# Mutating a nanobody against a Vibrio MarR family regulator

The target is a MarR family winged helix-turn-helix transcriptional regulator from Vibrio.

Target sequence: MAPKSVDTIIEQLHNEIPEVEILATEVIARMIRIAKKLDVELGALHKQYGLKKGEFDVIATLRRAGKPYQLTPTELLNSLLLTSGAMTNRLDRLEGKGLIKRTHSQSDRRSIIVELTKCGYQLFDEMFDENIELQKRLVSSVENKEQLNHLLKSWEI

Starting nanobody, numbered sequentially along the chain: EVQLVESGGGLVEAGGSLRLSCVASGLTLSNVRVAWFRQVPGQEREFVSHILRVDDFAYYADSVKGRFTISRDNAKNAMYLQMNELKPDDTAVYYCAAKEIKRRSGGDPEITEFWGQGTQVTVSS

A model of the two together, with the target as the first chain:
């Protein structure tokens, strides 16, 4: 059985509980379904390069930081909104692949510095155009992307 | 008229070695993104190894790192996968893959995928 459309689910809800305004429920349901589909599609591309969930995001975050492409684990956690356990697992896998390295900070030996390796830098550069093209394809059905982006920017929770 | 031709597969006992080759025609491997994948029937294709275009840095899936070595010979327009310490779990059809990306300045890139026919690797216990 194919998954029901959001329109169908919302129509069923309205028929059972007609006195409730359900537009907010509809918006949330659509956003959740779209986010899941985006995650699957982006993940499939990253998997073609042997990267597991969230690993590309770590590489990209280090790349965007500029030379020397280094961040603390705390800076990465804040940028990626991850738990410390999930971050540690990703760093372990990425270091095992040779895409990052961890060293002690020279200014604070208690601190660990995460650095993008030359291999990690070049893997990002090889993936960049494909990743951007996939993103363009994934939003291609949106008629007014500028308007959507303005609405999303105003959405605070 | 792009062709990628894999060879070097076969039957080998666990702990043994094989060397796979991928020879390209109609495409210059140094100009494109090249990788090895493998597939067990009923499962999705699995990334094995990628050799980066710049500086030939090699990159591996966790399951094969330390045992497999990817290399490239630009003069022969060929890519290789040396597989050592083979395990029964390495049994699969191995594919050479290439991705060509064009029109980078001013426009959306065109991405074309090329795949070889695959070569069977069977590791017996």
């Amino acid at each position: 059985m194919a998954p029901k459309s959001v329109d169908t689910i919302i129509e069923q809800l309205h028929n059972e509980i007609p006195e409730v305004e359900i537009l907010a429920t509809e918006v949330i349901a659509r956003m959740i379904r779209i986010a899941k589909k985006l995650d699957v599609e982006l993940g499939a591309l990253h998997k073609q390069y042997g990267l597991k969930k969230g690993e590309f995001d770590v590489i990209a975050t280090l790349r965007r930081a500029g030379k020397p492409y280094q961040l603390t684990p705390t800076e990465l956690l804040n940028s990626l909104l991850l738990t410390s356990g999930a971050m540690t697992n990703r760093l372990d896998r990425l270091e095992g692949k040779g895409l990052i390295k961890r060293t002690h900070s020279q200014s604070d030996r208690r601190s660990i510095i995460v650095e993008l390796t030359k291999c990690g830098y070049q893997l990002f550069d090889e993936m960049f155009d494909e990743n951007i093209e996939l993103q363009k394809r994934l939003v291609s059905s949106v008629e007014n992307k500028e308007q959507l982006n303005h609405l999303l920017k105003s959405w605070e929770i | 008229e792009v062709q990628l031709v894999e060879s070097g597969g076969g039957l080998v006992e666990a702990g043994g070695s094989l060397r796979l080759s991928c020879v390209a025609s109609g495409l210059t491997l140094s100009n494109v993104r090249v990788a090895w994948f493998r597939q067990v029937p009923g499962q999705e294709r699995e990334f094995v190894s990628h050799i980066l275009r710049v500086d030939d840095f090699a990159y591996y899936a966790d399951s094969v790192k330390g045992r497999f070595t990817i290399s490239r010979d630009n003069a022969k327009n060929a890519m290789y996968l040396q597989m050592n310490e083979l395990k029964p779990d390495d049994t699969a059809v191995y594919y050479c893959a290439a991705k060509e990306i064009k029109r980078r300045s001013g426009g959306d890139p065109e991405i074309t995928e090329f795949w070889g026919q695959g070569t069977q690797v069977t590791v017996s216990s």

Every structure and binding outcome here came from prediction, and none was measured.

## Round 1: D55S, F57S, P109R

Predicted binding after D55S, F57S and P109R deteriorated sharply. In CDR2, D55 had formed a salt bridge with target K118 and a hydrogen bond to Q122, while F57 lay against K118, C119 and Q122. P109, in CDR3, had rested on target E133. Two serines probably left the CDR2 patch underfilled, but the variant could not be placed reliably, so the cause stayed uncertain. The starting design remained the baseline.

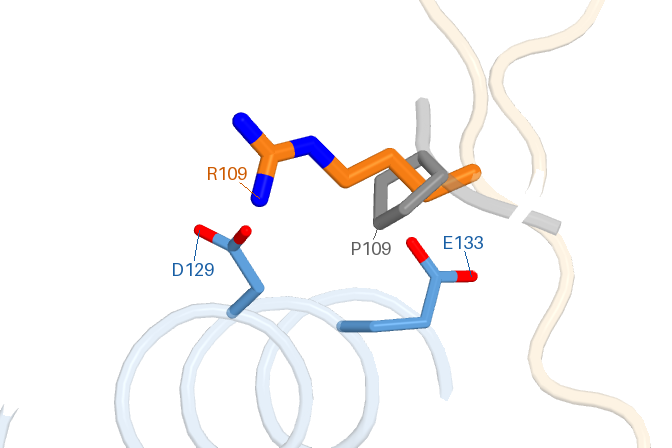
P109R near target D129 and E133, with the variant laid onto the earlier pose (old side chain gray, new one orange, target residues blue). These views use one predicted model apiece and draw its polar contacts as dashes; the text follows the consensus of the predictions, so the two can differ.

## Round 2: L52V, F57Q, Y59R

In a word, the prediction for L52V, F57Q and Y59R was worse, and by a lot. No convincing complex emerged. All three sit in CDR2, where L52 had packed against target C119, L123 and E126. Y59 had hydrogen-bonded to the backbone of target Y49 and G50 and nestled among Y49, K97, L99 and L123. Losing two aromatic rings at once may have cost too much buried surface.

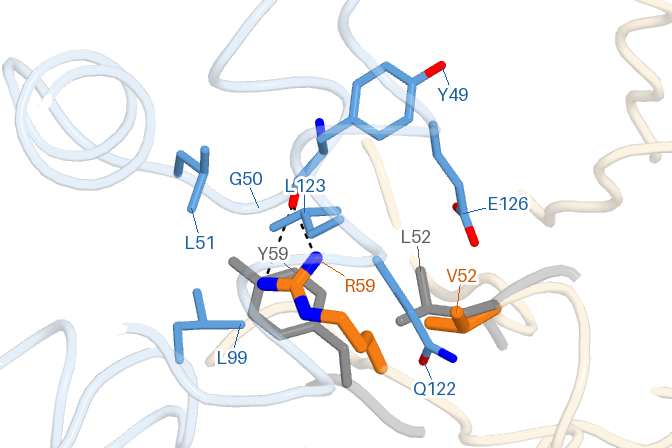
Y59R and L52V, with target Y49, G50, L99, L123 and E126.

## Round 3: F57H, Y59S, K99Y

For F57H, Y59S and K99Y, the computed verdict was a heavy loss, with no dependable binding mode. The binder's K99, in CDR3, had hydrogen-bonded to target Q48 and paired with E130, a salt bridge tyrosine cannot make. Serine was also too short to stand in for Y59, and histidine was more polar than F57. Any of these could have mattered.

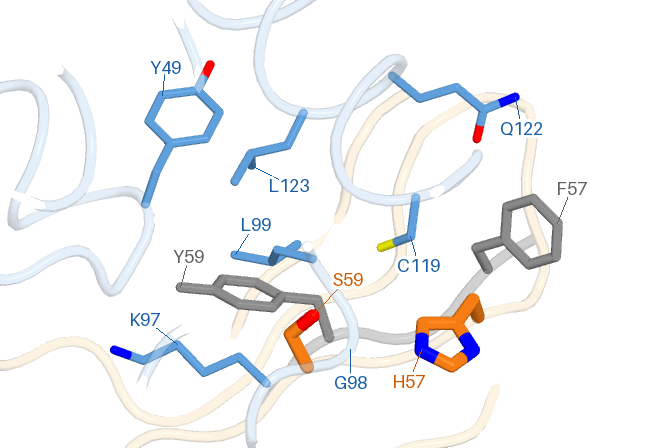
Y59S and F57H, with target Y49, K97, L99, C119 and Q122.

## Round 4: F57D, Y59Q, I111Y

The F57D, Y59Q and I111Y variant was expected to bind far less tightly than the baseline. Both CDR2 rings again gave way to polar side chains, and a bulky tyrosine replaced the CDR3 isoleucine that had lain against target E130 and E133. Aspartate might in principle have paired with target K118, but the model offered no trustworthy geometry to show it.

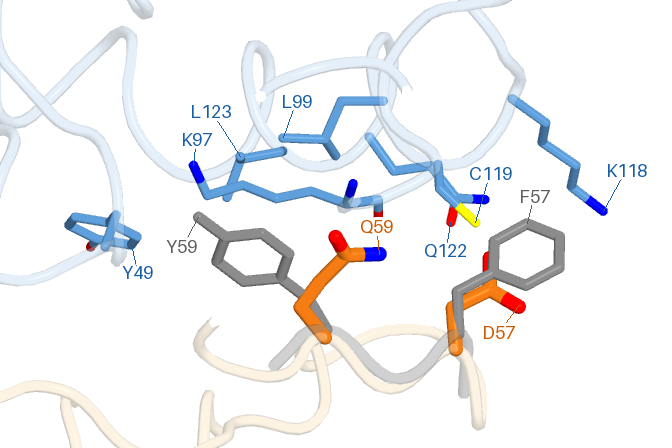
Y59Q and F57D, with target Y49, L99, K118, C119 and L123.

## Round 5: L52F, Y59N, R104K

Under L52F, Y59N and R104K, modelled affinity moved downward. N59 only grazed target Y49 and K97, giving up the tyrosine's backbone hydrogen bonds and its packing on L99 and L123. F52 kept target C119 and L123 and exchanged E126 for Q122, while position 104 made no lasting contact either way.

The binder's R53, V54 and F57 each lost a contact too. New salt bridges, from binder R33 to target E126 and binder D62 to target K52, did not compensate. The stripped contacts at 59 seemed the likeliest cause.

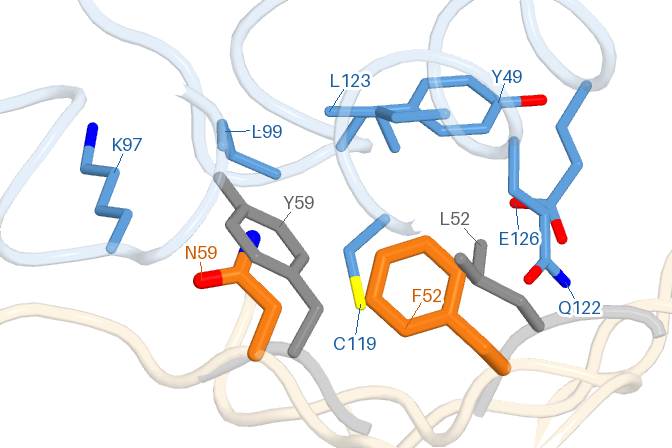
L52F and Y59N, with target Y49, K97, L99, Q122 and L123.

## Round 6: F57Y, K99S, D108R

With F57Y, K99S and D108R, predicted binding fell far below the baseline, and the nanobody found no well-defined position. F57Y added only a hydroxyl, but the CDR3 mutations removed the charges behind two salt bridges, K99 to target E130 and D108 to target K136. Arginine at 108 might have suited nearby target E133, yet it could also have repelled K136.

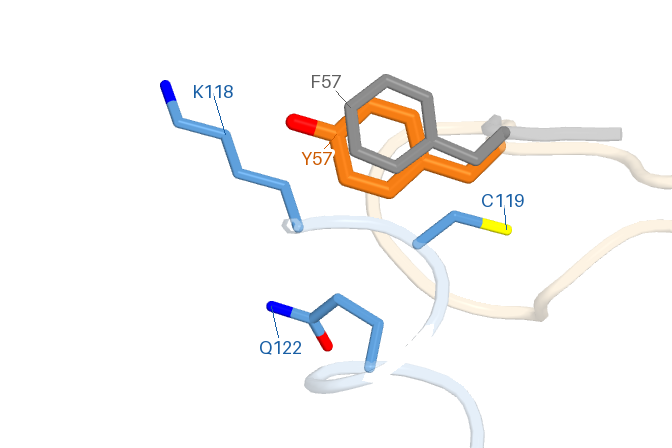
F57Y beside target K118, C119 and Q122.

## Round 7: L52K, V54I, Y59W

After L52K, V54I and Y59W, computed binding weakened greatly, leaving no credible complex to inspect. V54I modestly enlarged a side chain lying on target Q122. Lysine at 52 brought a charge toward the nonpolar C119 and L123 of the target, and tryptophan at 59 was wider than tyrosine and lacked its hydroxyl. Aromatic character alone may not have been enough there.

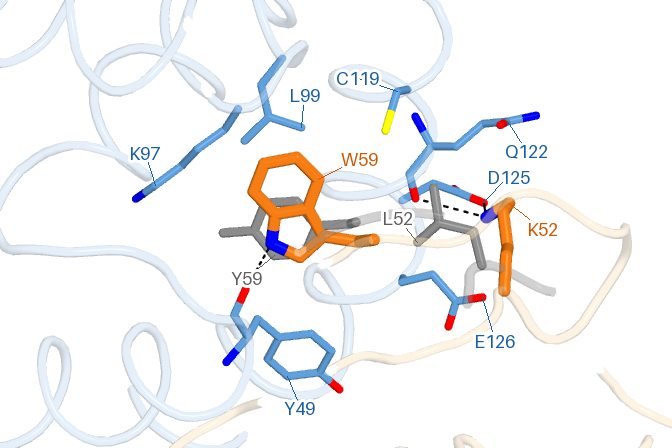
Y59W and L52K, with target Y49, K97, L99, C119 and E126.

## Round 8: R33K, L52F, R104L

R33K, L52F and R104L came out neutral in the prediction. In CDR1, K33 preserved the arginine's packing and backbone hydrogen bond at target E126 and added a salt bridge to E130. F52 kept the leucine's partners and gained target Q122, while L104 stayed clear. Against that, binder V54 lost target Q122 and P109 lost E133.

Since F52 was tolerated here, Y59N looked more responsible for round 5. The baseline did not change.

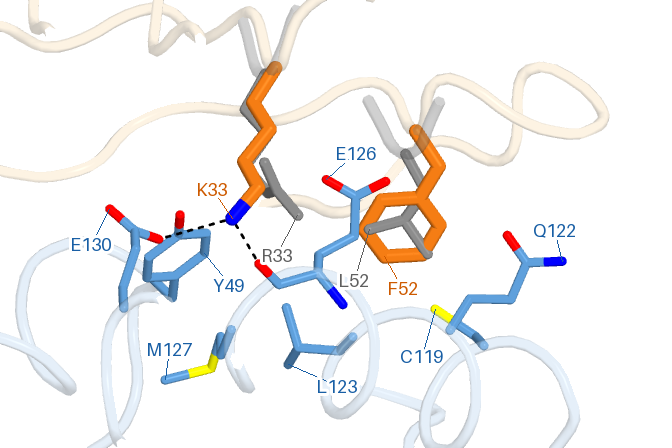
L52F and R33K, with target C119, Q122, L123, E126 and E130.

## Round 9: R33Q, D55H, F57L

The modelled verdict on R33Q, D55H and F57L was no real change. Q33 retained the hydrogen bond to the target's E126 backbone and now packed and hydrogen-bonded with Y49. H55 lost both of the aspartate's interactions, L57 touched only target K118, and binder Y59 picked up C119.

So neither the D55 salt bridge nor a ring at 57 appeared essential, although the new contacts may have masked a cost. These mutations were not kept.

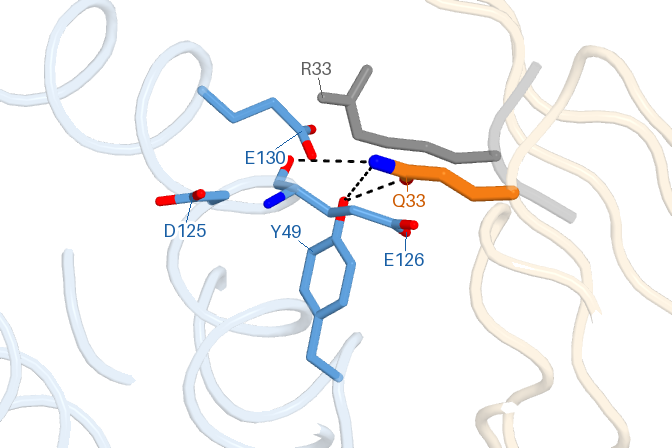
R33Q among target Y49, D125, E126 and E130.

## Round 10: R33F, F57R, P109R

The R33F, F57R and P109R variant was predicted to bind much more weakly than the baseline, and its placement was unreliable. Phenylalanine brought a rigid ring toward target E126, and arginine at 57 put a positive charge near target K118. P109R had now featured in two large losses despite neighboring the acidic E133, but both times F57 had changed too.

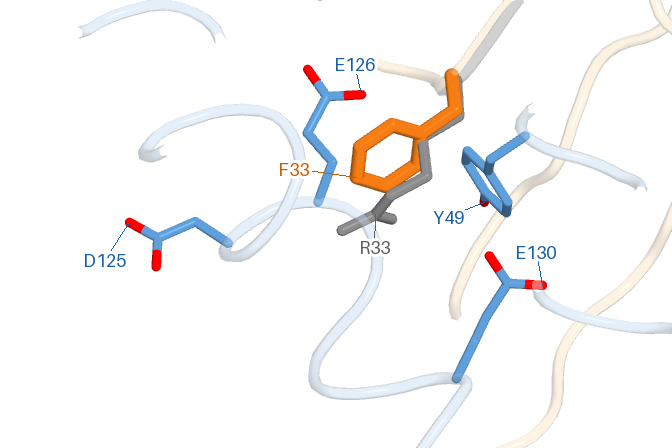
R33F near target Y49, E126 and E130, with the variant laid onto the earlier pose.

## Round 11: R33G, R53W, P109V

Under R33G, R53W and P109V, predicted affinity moved upward. Glycine all but abandoned the contact with target E126. W53, in CDR2, still packed on E126, though the backbone hydrogen bond from this position was gone. V109 covered target D129 as well as E133, and binder R103 also settled against D129.

The gain came despite losing the salt bridges from D55 to target K118 and D108 to target K136. Better packing along this acidic helical surface was a plausible reason, though no mutation could be credited alone. All three entered the new baseline.

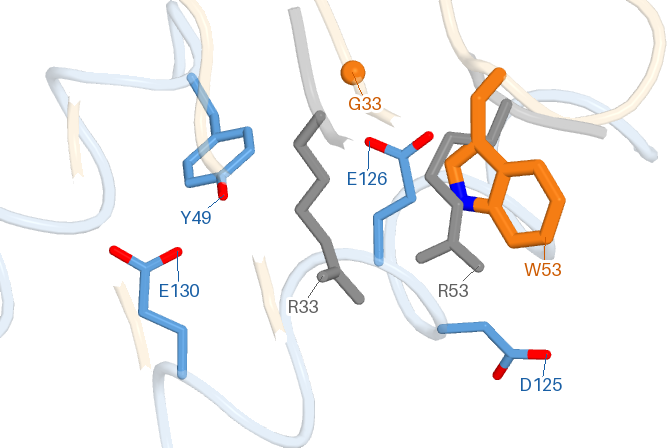
R33G and R53W, with target Y49, D125, E126 and E130.

## Round 12: L52Q, I101D, V109L

The prediction for L52Q, I101D and V109L was much worse, with no settled complex. L52 now lay on target Q122 and L123, and glutamine made that contact polar. I101, in CDR3, had only brushed target E126, D129 and E130, so an aspartate there probably faced three like charges. Leucine at 109 may also have fitted differently from valine.

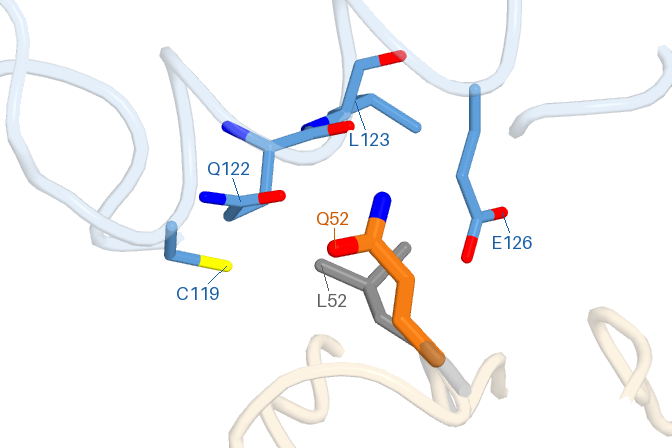
L52Q near target C119, Q122, L123 and E126, with the variant laid onto the earlier pose.

## Round 13: L52Y, I101A, R103K

L52Y, I101A and R103K gave a large computed loss and no interpretable pose. Tyrosine added bulk and a hydroxyl beside target L123, while alanine trimmed an already marginal contact. R103 had packed and formed a salt bridge with target D129, and lysine kept the charge without the broad guanidinium group. The old contacts did not clearly explain so steep a drop.

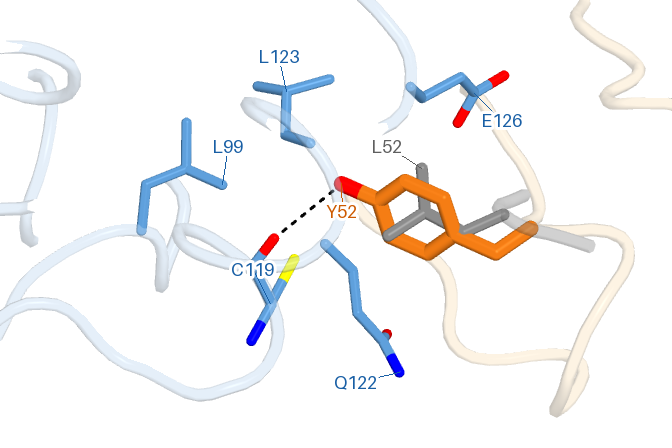
L52Y among target L99, C119, Q122, L123 and E126.

## Round 14: L52V, I101R, K102R

The L52V, I101R and K102R variant was expected to bind more tightly than the baseline. V52 held on to target Q122 and L123, and position 102 remained out of contact. R101 hydrogen-bonded to target Y49 and the E126 backbone and formed a salt bridge with E130. Binder W53 spread onto target D125 and D108 regained K136, while R103 and I111 each shed some packing.

A positive charge in this acidic patch was the most appealing explanation, consistent with the losses involving I101D and I101A, but it was never isolated. All three mutations were carried forward.

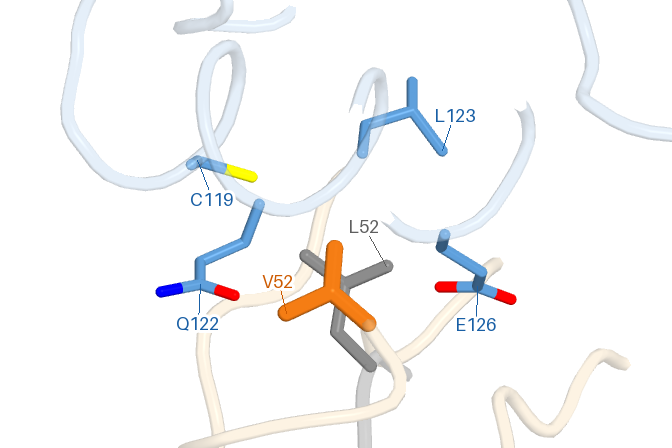
L52V beside target C119, Q122, L123 and E126.

## Round 15: A58I, D108T, E113N

Under A58I, D108T and E113N, modelled affinity declined. Position 58 only skimmed target C119 before and after, and N113 lost a faint contact with target Q48. T108 relieved the like-charge approach to target E133 but gave up the salt bridge to K136, and binder K99 gained packing on target Y49. The bridge may have been worth more than the repulsion cost, though round 11 had improved without it.

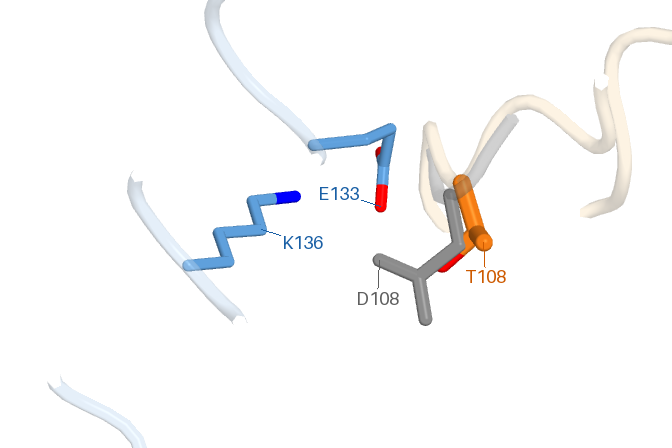
D108T beside target E133 and K136.

## Round 16: D55N, Y59F, D108S

With D55N, Y59F and D108S, predicted binding dropped well below the baseline. Without its hydroxyl, F59 lost the hydrogen bond to the target's Y49 backbone and kept only L123 of its packing partners. Binder V52 and W53 also slipped off target L123 and D125, respectively. N55 remained peripheral, and S108 lost the bridge to target K136.

Round 15 had lost that same bridge with a milder decline, suggesting that the tyrosine hydroxyl helped seat CDR2.

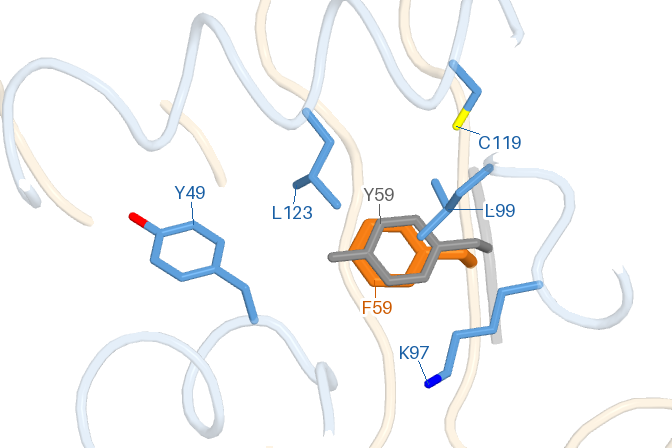
Y59F among target Y49, K97, L99, C119 and L123.

## Round 17: G33N, R103H, I111T

Computed binding after G33N, R103H and I111T deteriorated severely, and no reliable arrangement was found. Histidine, shorter and mostly uncharged, was a poor substitute in the salt bridge to target D129, and threonine offered less nonpolar surface to E130. Asparagine refilled position 33 near target E126. Larger residues had been tolerated there, although before W53 and R101 arrived.

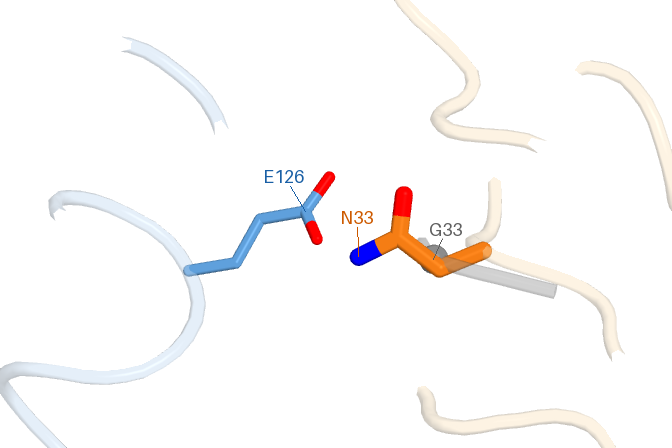
G33N beside target E126.

## Round 18: N31G, V54K, D55T

Summed up in a word, the prediction for N31G, V54K and D55T was better. T55 packed on target Q122, which the aspartate had only grazed, while K54 gave up the valine's contact with it. Binder W53 gained a hydrogen bond to the Q122 backbone. Position 31, in CDR1, made no persistent contact before or after. A small resettling of CDR2 may have been responsible, and this variant became the baseline.

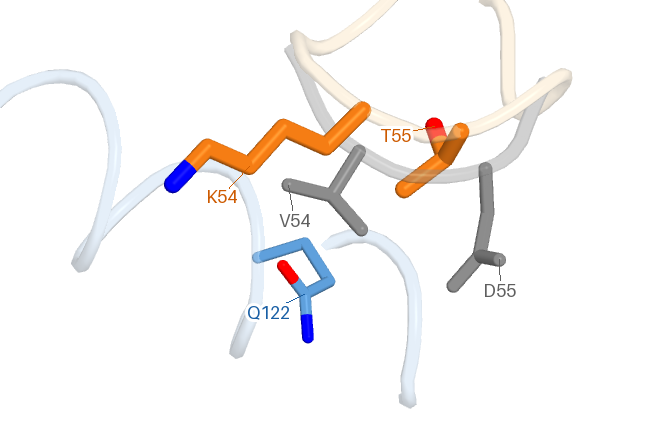
D55T and V54K beside target Q122.

## The resulting design

The round 18 variant was the best overall, with a confidently modelled interface and far better predicted binding than the start. It carried N31G, R33G, L52V, R53W, V54K, D55T, I101R, K102R and P109V.

Final sequence: EVQLVESGGGLVEAGGSLRLSCVASGLTLSGVGVAWFRQVPGQEREFVSHIVWKTDFAYYADSVKGRFTISRDNAKNAMYLQMNELKPDDTAVYYCAAKERRRRSGGDVEITEFWGQGTQVTVSS

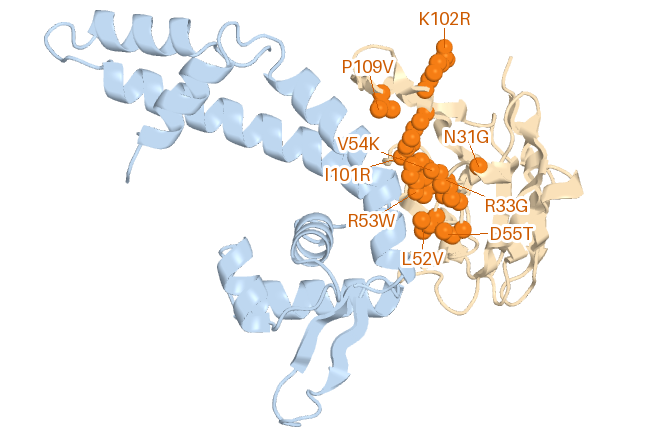
The whole final complex, with the target pale blue, the binder pale orange and side chains that differ from the start as orange spheres.

## What this target wants

The predictions favored tyrosine at binder position 59, bonded to the target's Y49 backbone and packed among Y49, K97, L99 and L123. Every variant that replaced it lost ground, though each carried other mutations. Nearby, they favored nonpolar side chains at 52 (valine, leucine or phenylalanine) and 57 (phenylalanine or leucine), with W53 lying over target D125 and E126 and T55 on Q122. Binder F37, E44, F47 and H50, never varied, held the target's K47 to G50 stretch.

Against the target's acidic D129, E130 and E133, the predictions favored positive K99 and R103 alongside nonpolar V109 and I111, with D108 reaching target K136. R101 arrived with a gain, but its contacts were not evident in the final model. Position 33 accepted several residues and needed no charge.

The models argued for avoiding polar or charged replacements at 52 and 57, an acid at 101, and changes to Y59, K99, R103, D108 or I111. Because mutations always came in combination, these preferences remained inferences.